Substitutions in a nanobody directed at a Rhizophagus Trm112p-domain-containing protein

The target was a Trm112p-domain-containing protein from Rhizophagus.

Target sequence: MRLVTHNMLQCHVKGCNSNNFPLQLSDVEIEIQETDFNPKFLRNMLSKLEWNALVKTALEINITTLPNVLPNDLDEEFLKMLHRVLLETHIKQGQMICPNCNHTYPIKDGIPNMLLSETET

Starting nanobody, numbered sequentially along the chain: QLQLVESGGGLVQAGGSMRLSCAASGSISGYLMGWHRQAPGKQRELVAAIKDDFTYYDDSVKGRFTISRDNTKNTVYLQMNSLKVEDTAVYYCARADKNRPGFAYWGQGTQVTVSS

Modelled complex:
């Protein structure tokens, strides 16, 4: 699972309606997988990111290269750093925990399991 | 093994201020240092972090809490102002490992209780 994917995931347990994003990473295994740099795609994606959640999540995995506030000037150096963090950083194993209801979403072989039982829907 | 020892917790009235200290048995220079808290029945959450000139604050504490460090004393501080009952928790100091994701070294915590 890429960090861009994690930035889009929210707890969906029945009745979990606040403080349910971002999901907290726990016991994760990280792998770097190189992919082609596409600055046009990154510029388009920026408006869709939850930036503060991305910074928090990155810190949970020892990534400190993101600025606290999204800069107005998006130079190539910034976009290359963002590409590495957002698109090349993969969570292979571990879990995500809702900070509100404590529900655990496992990650296995890079795939987050977002399925819920009938009692949790 | 790196040891982290928190101090400065206690009872404080809402609207009050408190300063937490975290003494490290080794160097903190160049490491990501964090303050986390755990309220009863909640998950431990990152409150603030510092590495070199970089600082991070959770939205719930932004503008009220200030993280700082003294590398010569191997000490990290959390200045907490305008305290709320919701800030009641055990506060943990943590240091990241350069070679692994997440925070690897943890203190035993200090209790902060904010009374109305």
């Amino acid at each position: 699972m890429r960090l861009v994917t994690h930035n889009m995931l929210q707890c969906h347990v029945k009745g979990c309606n606040s403080n349910n994003f971002p999901l907290q990473l726990s016991d994760v295994e990280i792998e770097i997988q190189e992919t082609d740099f596409n600055p046009k795609f990154l510029r388009n994606m920026l408006s869709k990111l939850e930036w503060n959640a991305l910074v928090k999540t990155a810190l949970e995995i020892n990534i400190t290269t993101l600025p606290n506030v999204l800069p107005n000037d998006l130079d190539e150096e910034f976009l290359k750093m963002l590409h590495r963090v957002l698109l090349e950083t993969h969570i292979k194993q571990g879990q995500m925990i809702c900070p509100n209801c404590n529900h655990t979403y496992p990650i296995k072989d890079g795939i987050p399991n977002m399925l819920l039982s009938e009692t949790e829907t | 093994q790196l040891q982290l020892v928190e101090s400065g917790g206690g009872l404080v009235q809402a609207g009050g201020s408190m300063r937490l200290s975290c003494a490290a048995s080794g160097s903190i220079s160049g490491y990501l240092m964090g303050w986390h808290r755990q309220a009863p029945g909640k998950q431990r959450e990152l409150v603030a972090a510092i590495k070199d000139d970089f600082t991070y604050y959770d939205d719930s504490v932004k503008g009220r809490f200030t993280i700082s460090r003294d590398n010569t004393k191997n000490t990290v501080y959390l200045q907490m102002n305008s305290l709320k009952v919701e800030d009641t928790a055990v506060y943990y100091c943590a240091r990241a490992d350069k070679n692994r994701p997440g925070f690897a070294y943890w203190g035993q915590g200090t209790q902060v209780t904010v009374s109305s």

All structures and changes in binding were predicted by computation, and none was measured.

1. In the presence of A49->M/Y56->H, predicted binding appeared greatly diminished. In the starting CDR2, A49 grazed target L59, while Y56 lay against the target's helical residues V55, K56 and L59. The mutant could not be placed reliably on the target. A smaller, more polar ring at 56 or crowding at 49 could have been responsible.

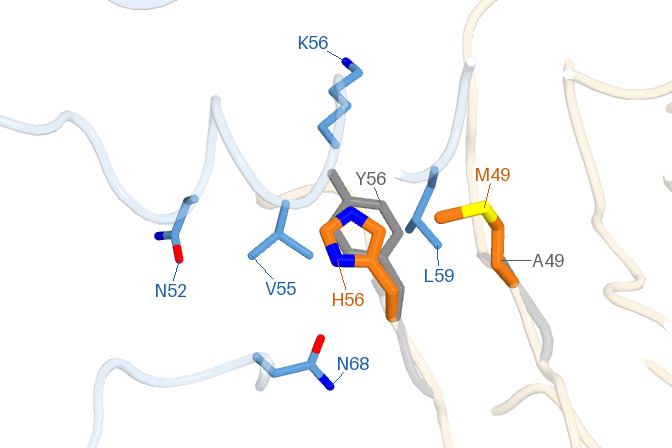
Y56->H/A49->M overlaid on the parent pose near target N52, V55, K56, L59 and N68, with old side chains gray, new ones orange and target residues blue. The close-ups each come from a single predicted structure, whose polar contacts are dashed; the text goes by what most predictions agree on, which may be fewer bonds.

2. When edited by Y56->D/F103->Y, the binder was predicted to bind far less strongly. Y56 had covered target V55, K56 and L59, and F103 in CDR3 had lightly touched target L59. No dependable complex emerged. Aspartate would replace little of the ring's nonpolar surface, but this pairing did not isolate its effect.

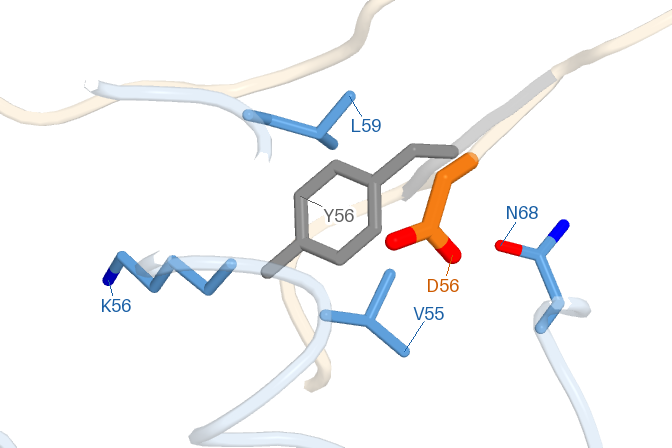
Y56->D overlaid on the parent pose, with target V55, K56, L59 and N68.

3. A96->G likely disfavored complex formation, according to the prediction. A96 in CDR3 had rested against target loop residue N62, and the mutant's binding geometry was uncertain. Glycine removes a methyl group and frees the backbone, either of which may have loosened this contact.

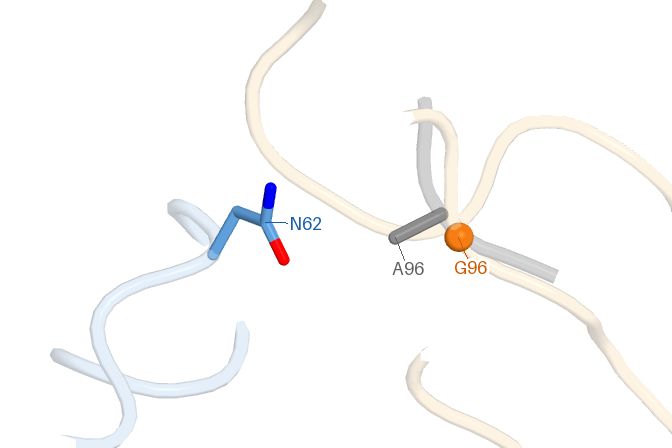
A96->G beside target N62.

4. Following A49->V/K51->G, the modelled complex was much less stable. Within CDR2, A49 had made marginal contact with target L59, whereas K51 had both packed against and hydrogen-bonded to target T64. The mutant had no reliable pose. Removal of the lysine side chain and added bulk at 49 were both plausible causes.

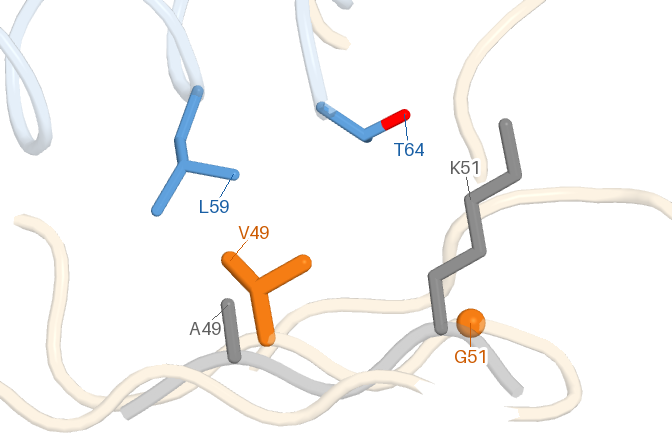
A49->V/K51->G with target L59 and T64.

5. The next substitution was F54->N, which was predicted to help binding. F54 in CDR2 had packed against target L59 and N68, whereas the asparagine made no persistent contact with the target. The contacts therefore did not explain the gain. This mutant replaced the starting design as the parent sequence.

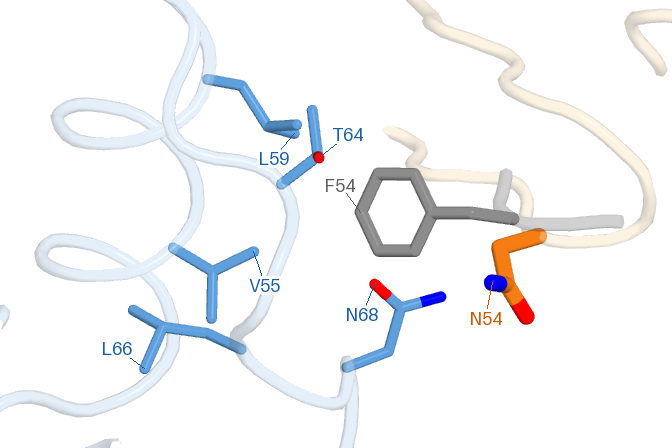
F54->N with target V55, L59, T64, L66 and N68.

6. With G102->D present, computed binding appeared sharply reduced. G102 in CDR3 had skimmed target E60, I61 and N62, and no trustworthy arrangement was found for the mutant. A carboxylate introduced so near target E60 may have been repelled by its like charge.

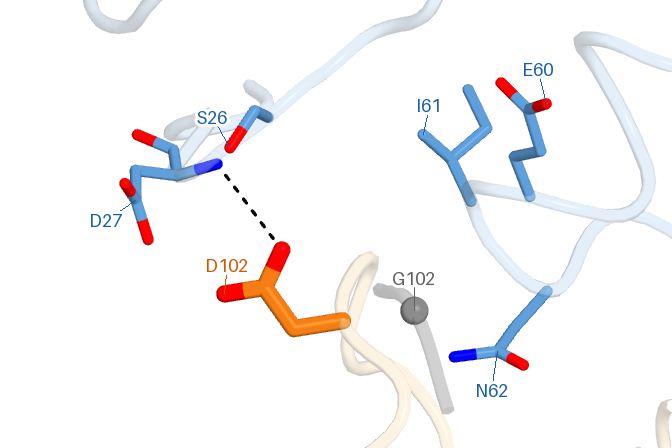
G102->D with target S26, D27, E60, I61 and N62.

7. A binder carrying T55->I was expected to bind about as strongly as the parent sequence. Both threonine and isoleucine at this CDR2 position hydrogen-bonded to target N68 through the binder's backbone, which probably explained why the side chain could change. The substitution was not retained.

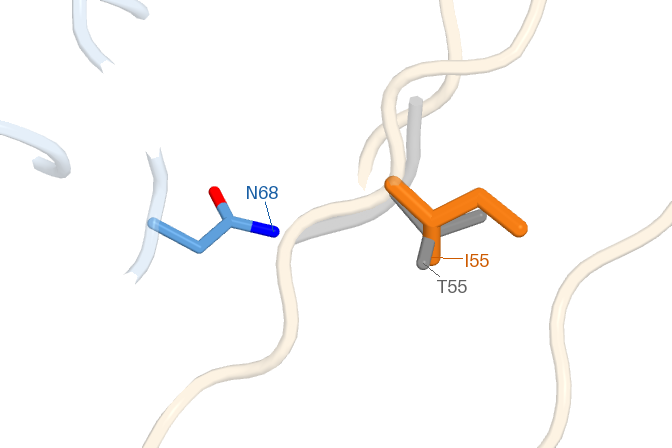
T55->I beside target N68.

8. L32->I was predicted to strongly disfavor complex formation. L32 in CDR1 had packed against target L59 in the helix and T64 in the following loop. The mutant could not be positioned with confidence. Isoleucine matches leucine in size and is similarly hydrophobic, but it branches closer to the backbone, suggesting that shape mattered here.

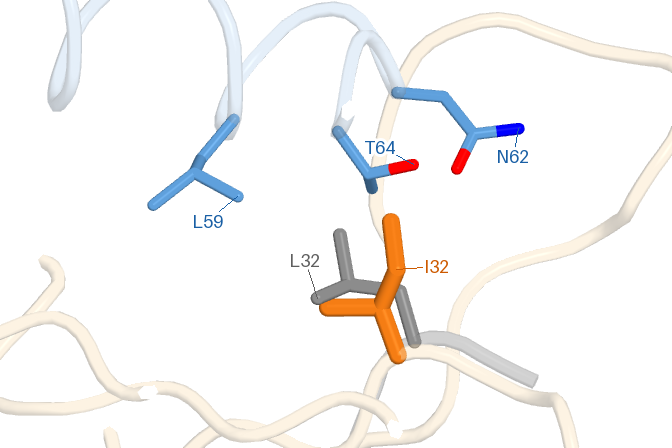
L32->I with target L59, N62 and T64.

9. After F103->Y, the computed complex was far less stable. F103 had only brushed target L59 and E60, yet the mutant gave no dependable pose. The added hydroxyl may have lacked room or a bonding partner. Because this substitution was damaging alone, the loss in mutant 2 could not be assigned to Y56->D.

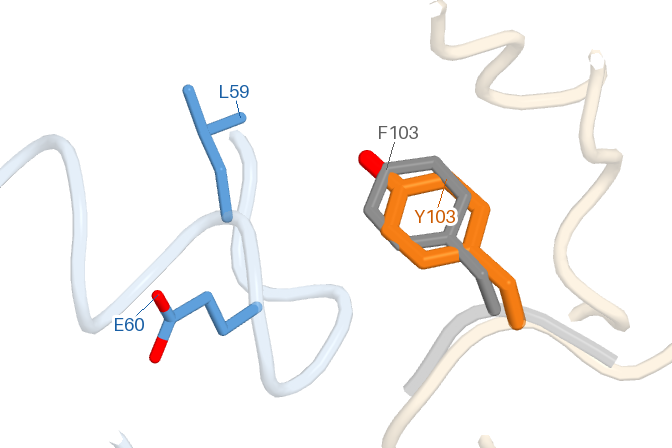
F103->Y with target L59 and E60.

10. The next mutant carried N54->Y, which greatly helped predicted binding. Where asparagine had made no lasting contact, tyrosine packed against target L59 and N68 and hydrogen-bonded to N68. It thus restored the contacts of the original phenylalanine and added a polar one, which plausibly suited a site containing both a leucine and an amide. Elsewhere, binder H36 gained a hydrogen bond to target E60, while binder L46 lost its packing against E60 and binder K51 its hydrogen bond to target T64. This mutant became the parent sequence.

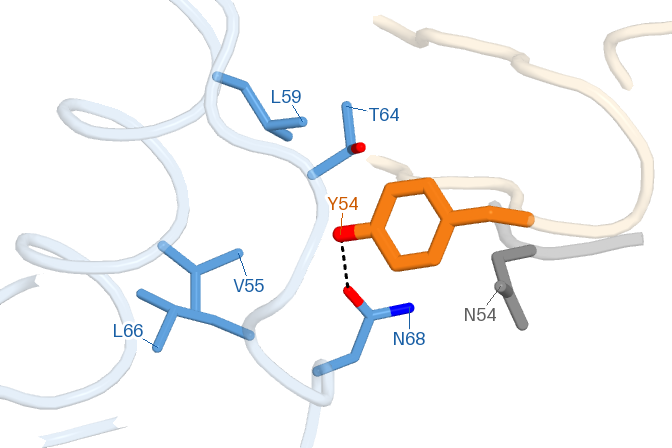
N54->Y with target V55, L59, T64, L66 and N68.

11. In the presence of Y54->I, modelled binding appeared much diminished. Isoleucine kept none of the tyrosine's steady contacts with target L59 and N68. Binder K51 regained its bond to target T64, but the binder's H36 and Q43 lost their respective interactions with target E60 and P99. Hydrophobicity alone seemed unable to replace tyrosine's reach and hydrogen bonding.

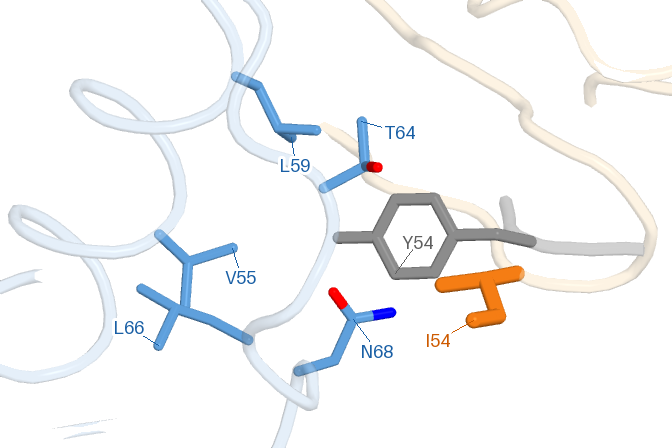
Y54->I with target V55, L59, T64, L66 and N68.

12. Once edited by D58->Q, the binder was expected to bind much less strongly. D58 in CDR2 had formed a salt bridge with target K56, which the neutral glutamine scarcely reached. Binder E45 also lost its salt bridge to that lysine. Among other shifts, binder Y54 gave up packing against target N68 and bonded to the backbone of target L66. The result suggested that negative charge opposite K56 was important.

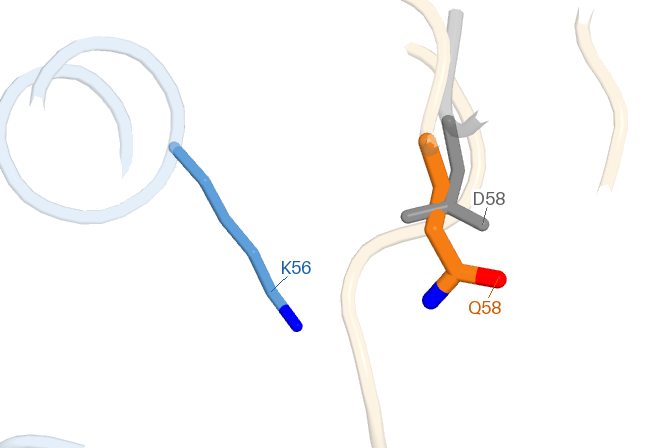
D58->Q beside target K56.

13. L32->W likely disfavored complex formation, and the predicted effect was large. Leucine had fitted against target L59 and T64, but no reliable placement was obtained with tryptophan. The indole was probably too bulky. Together with L32->I, this pointed to a site selective for both size and shape.

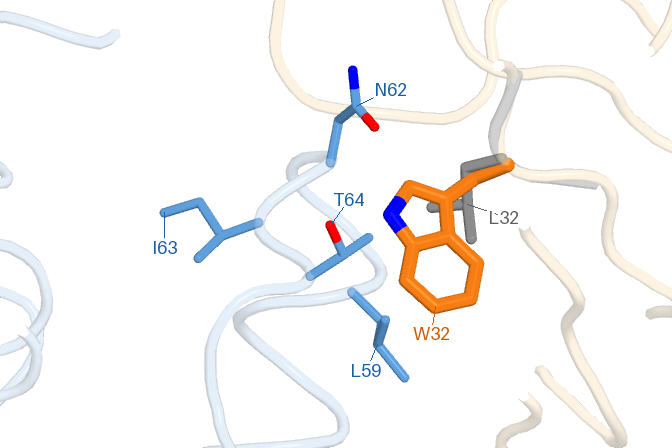
L32->W overlaid on the parent pose, with target L59, N62, I63 and T64.

14. Following N99->S, the predicted complex was far less stable. Neither residue at this CDR3 position touched the target consistently, so direct contacts offered no explanation. The binder lost the H36 bond to target E60 and the packing of Y54 and A96 against target N68 and N62, respectively, although new hydrogen bonds reached target L66 and N62. N99 may have acted indirectly by supporting the shape of CDR3.

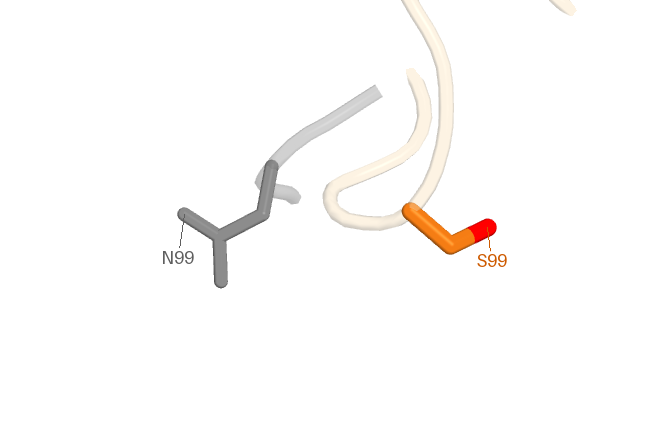
N99->S with the parent binder overlaid on the mutant pose and no target residue near enough to draw.

15. The pair P101->I/G102->Y came next, and it severely hurt predicted binding. In CDR3, P101 had packed against target I30 and I61, and G102 had shared a backbone-to-backbone hydrogen bond with target E60. The mutant's pose was unresolved. Replacing proline and glycine together may have reshaped the loop, but their contributions could not be separated.

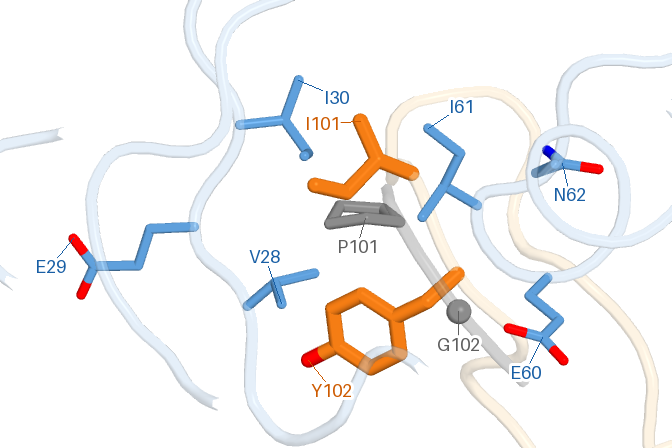
P101->I/G102->Y with target V28, E29, I30, E60, I61 and N62.

16. With R100->W present, predicted binding appeared essentially unaffected. R100 in CDR3 had hydrogen-bonded through its backbone to target N62, which tryptophan merely grazed. The binder also lost contacts from Q43, P101 and G102 to target N102, I61 and E60, respectively. Why these losses cost so little was unclear. The parent sequence was kept.

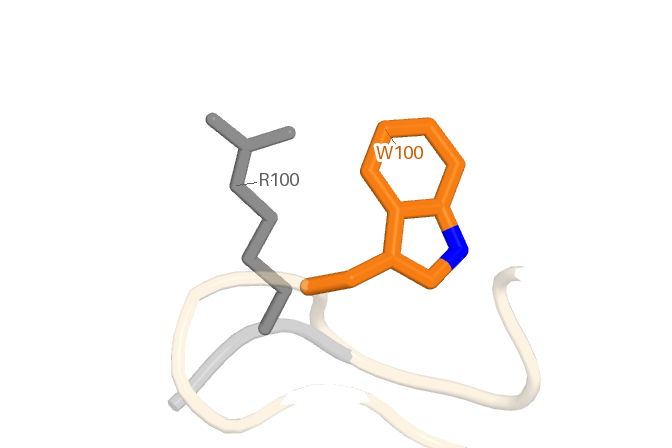
R100->W, with no target residue near enough to draw.

17. Edited by P101->Y/G102->Q, the binder was predicted to bind far more strongly. Y101 kept proline's contacts with target I30 and I61 and extended to target I32 and I63. Q102 only brushed target E60, I61 and N62, without glycine's backbone bond to E60. Binder K51 recovered its hydrogen bond to target T64, and binder Q43 lost its packing against target P99. Wider coverage of the isoleucine cluster was a plausible explanation, although neither substitution was tested alone. Both were carried into the parent sequence.

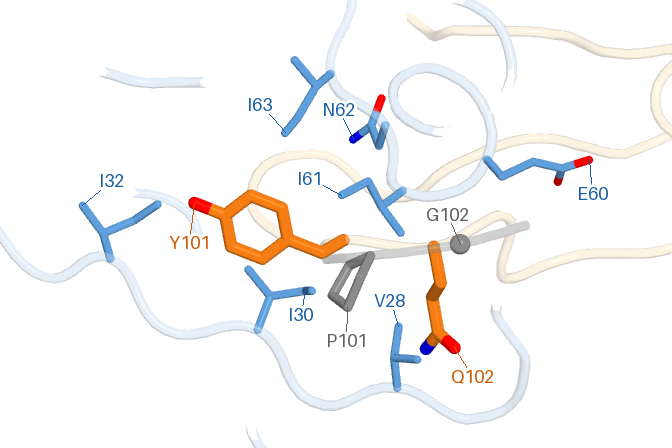
P101->Y/G102->Q with target V28, I30, I32, E60, I61, N62 and I63.

18. L32->P/F103->N was computed to strongly disfavor complex formation. Binder L32 had lain against target L59 and T64, and F103 against target E60. No credible pose was found for the mutant. Both substitutions reduced nonpolar surface, and proline may also have distorted CDR1, so either could have contributed.

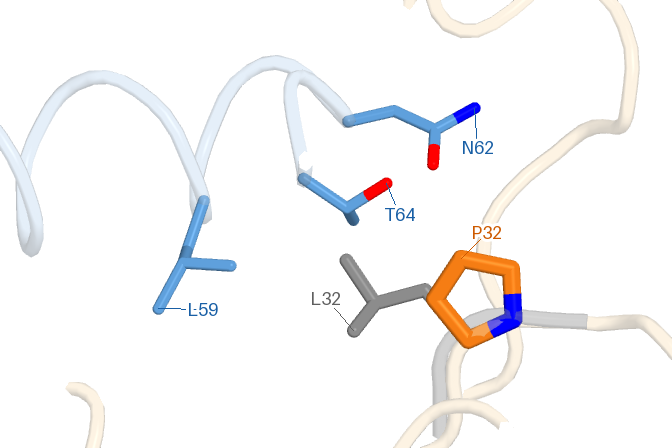
L32->P overlaid on the parent pose, with target L59, N62 and T64.

The best design was mutant 17, which differed from the start by F54->Y/P101->Y/G102->Q. Its predicted binding was far better than that of the starting nanobody, and its interface was modelled with confidence.

Final sequence: QLQLVESGGGLVQAGGSMRLSCAASGSISGYLMGWHRQAPGKQRELVAAIKDDYTYYDDSVKGRFTISRDNTKNTVYLQMNSLKVEDTAVYYCARADKNRYQFAYWGQGTQVTVSS

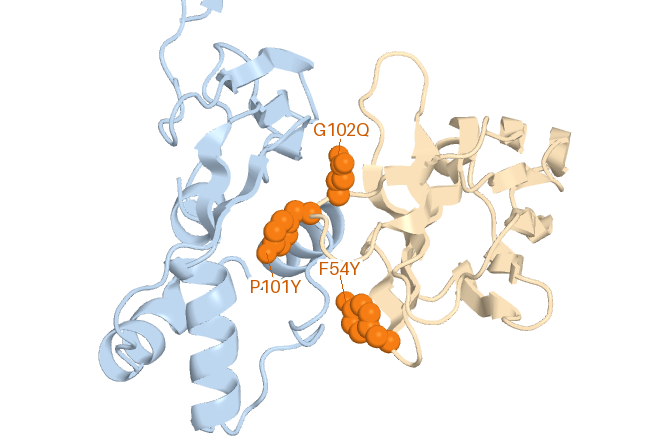
The whole final complex, with the target pale blue, the binder pale orange and the side chains of F54->Y/P101->Y/G102->Q as orange spheres.

Overall, the predictions favored a binder that surrounded target L59 with nonpolar and aromatic side chains, supplied by L32, L46, Y54 and Y56. Tyrosine was the best residue tried at 54, where it combined packing with a hydrogen bond to target N68. In CDR3, the favored pair was Y101 with Q102, the ring covering target I30, I32, I61 and I63.

Around these patches, the favored design placed acidic D58 and E45 against target K56, H36 and F103 against target E60, K51 against target T64, and A96 against target N62. Binder framework residues 41 to 44 contacted target Q24, I97, N100 and N102. Binder positions 55, 97 and 100 bonded through the backbone, and the substitutions tried at 55 and 100 were tolerated without benefit.

The predictions argued against changing the size or branching of binder L32, neutralizing D58, trimming A96 to glycine, and placing isoleucine at 54, aspartate at 102 or tyrosine at 103. They also favored keeping N99, despite its lack of steady target contact. Binder A49, K51 and Y56 were changed only in double mutants, so retaining them was the cautious choice, although their individual requirements remained unresolved.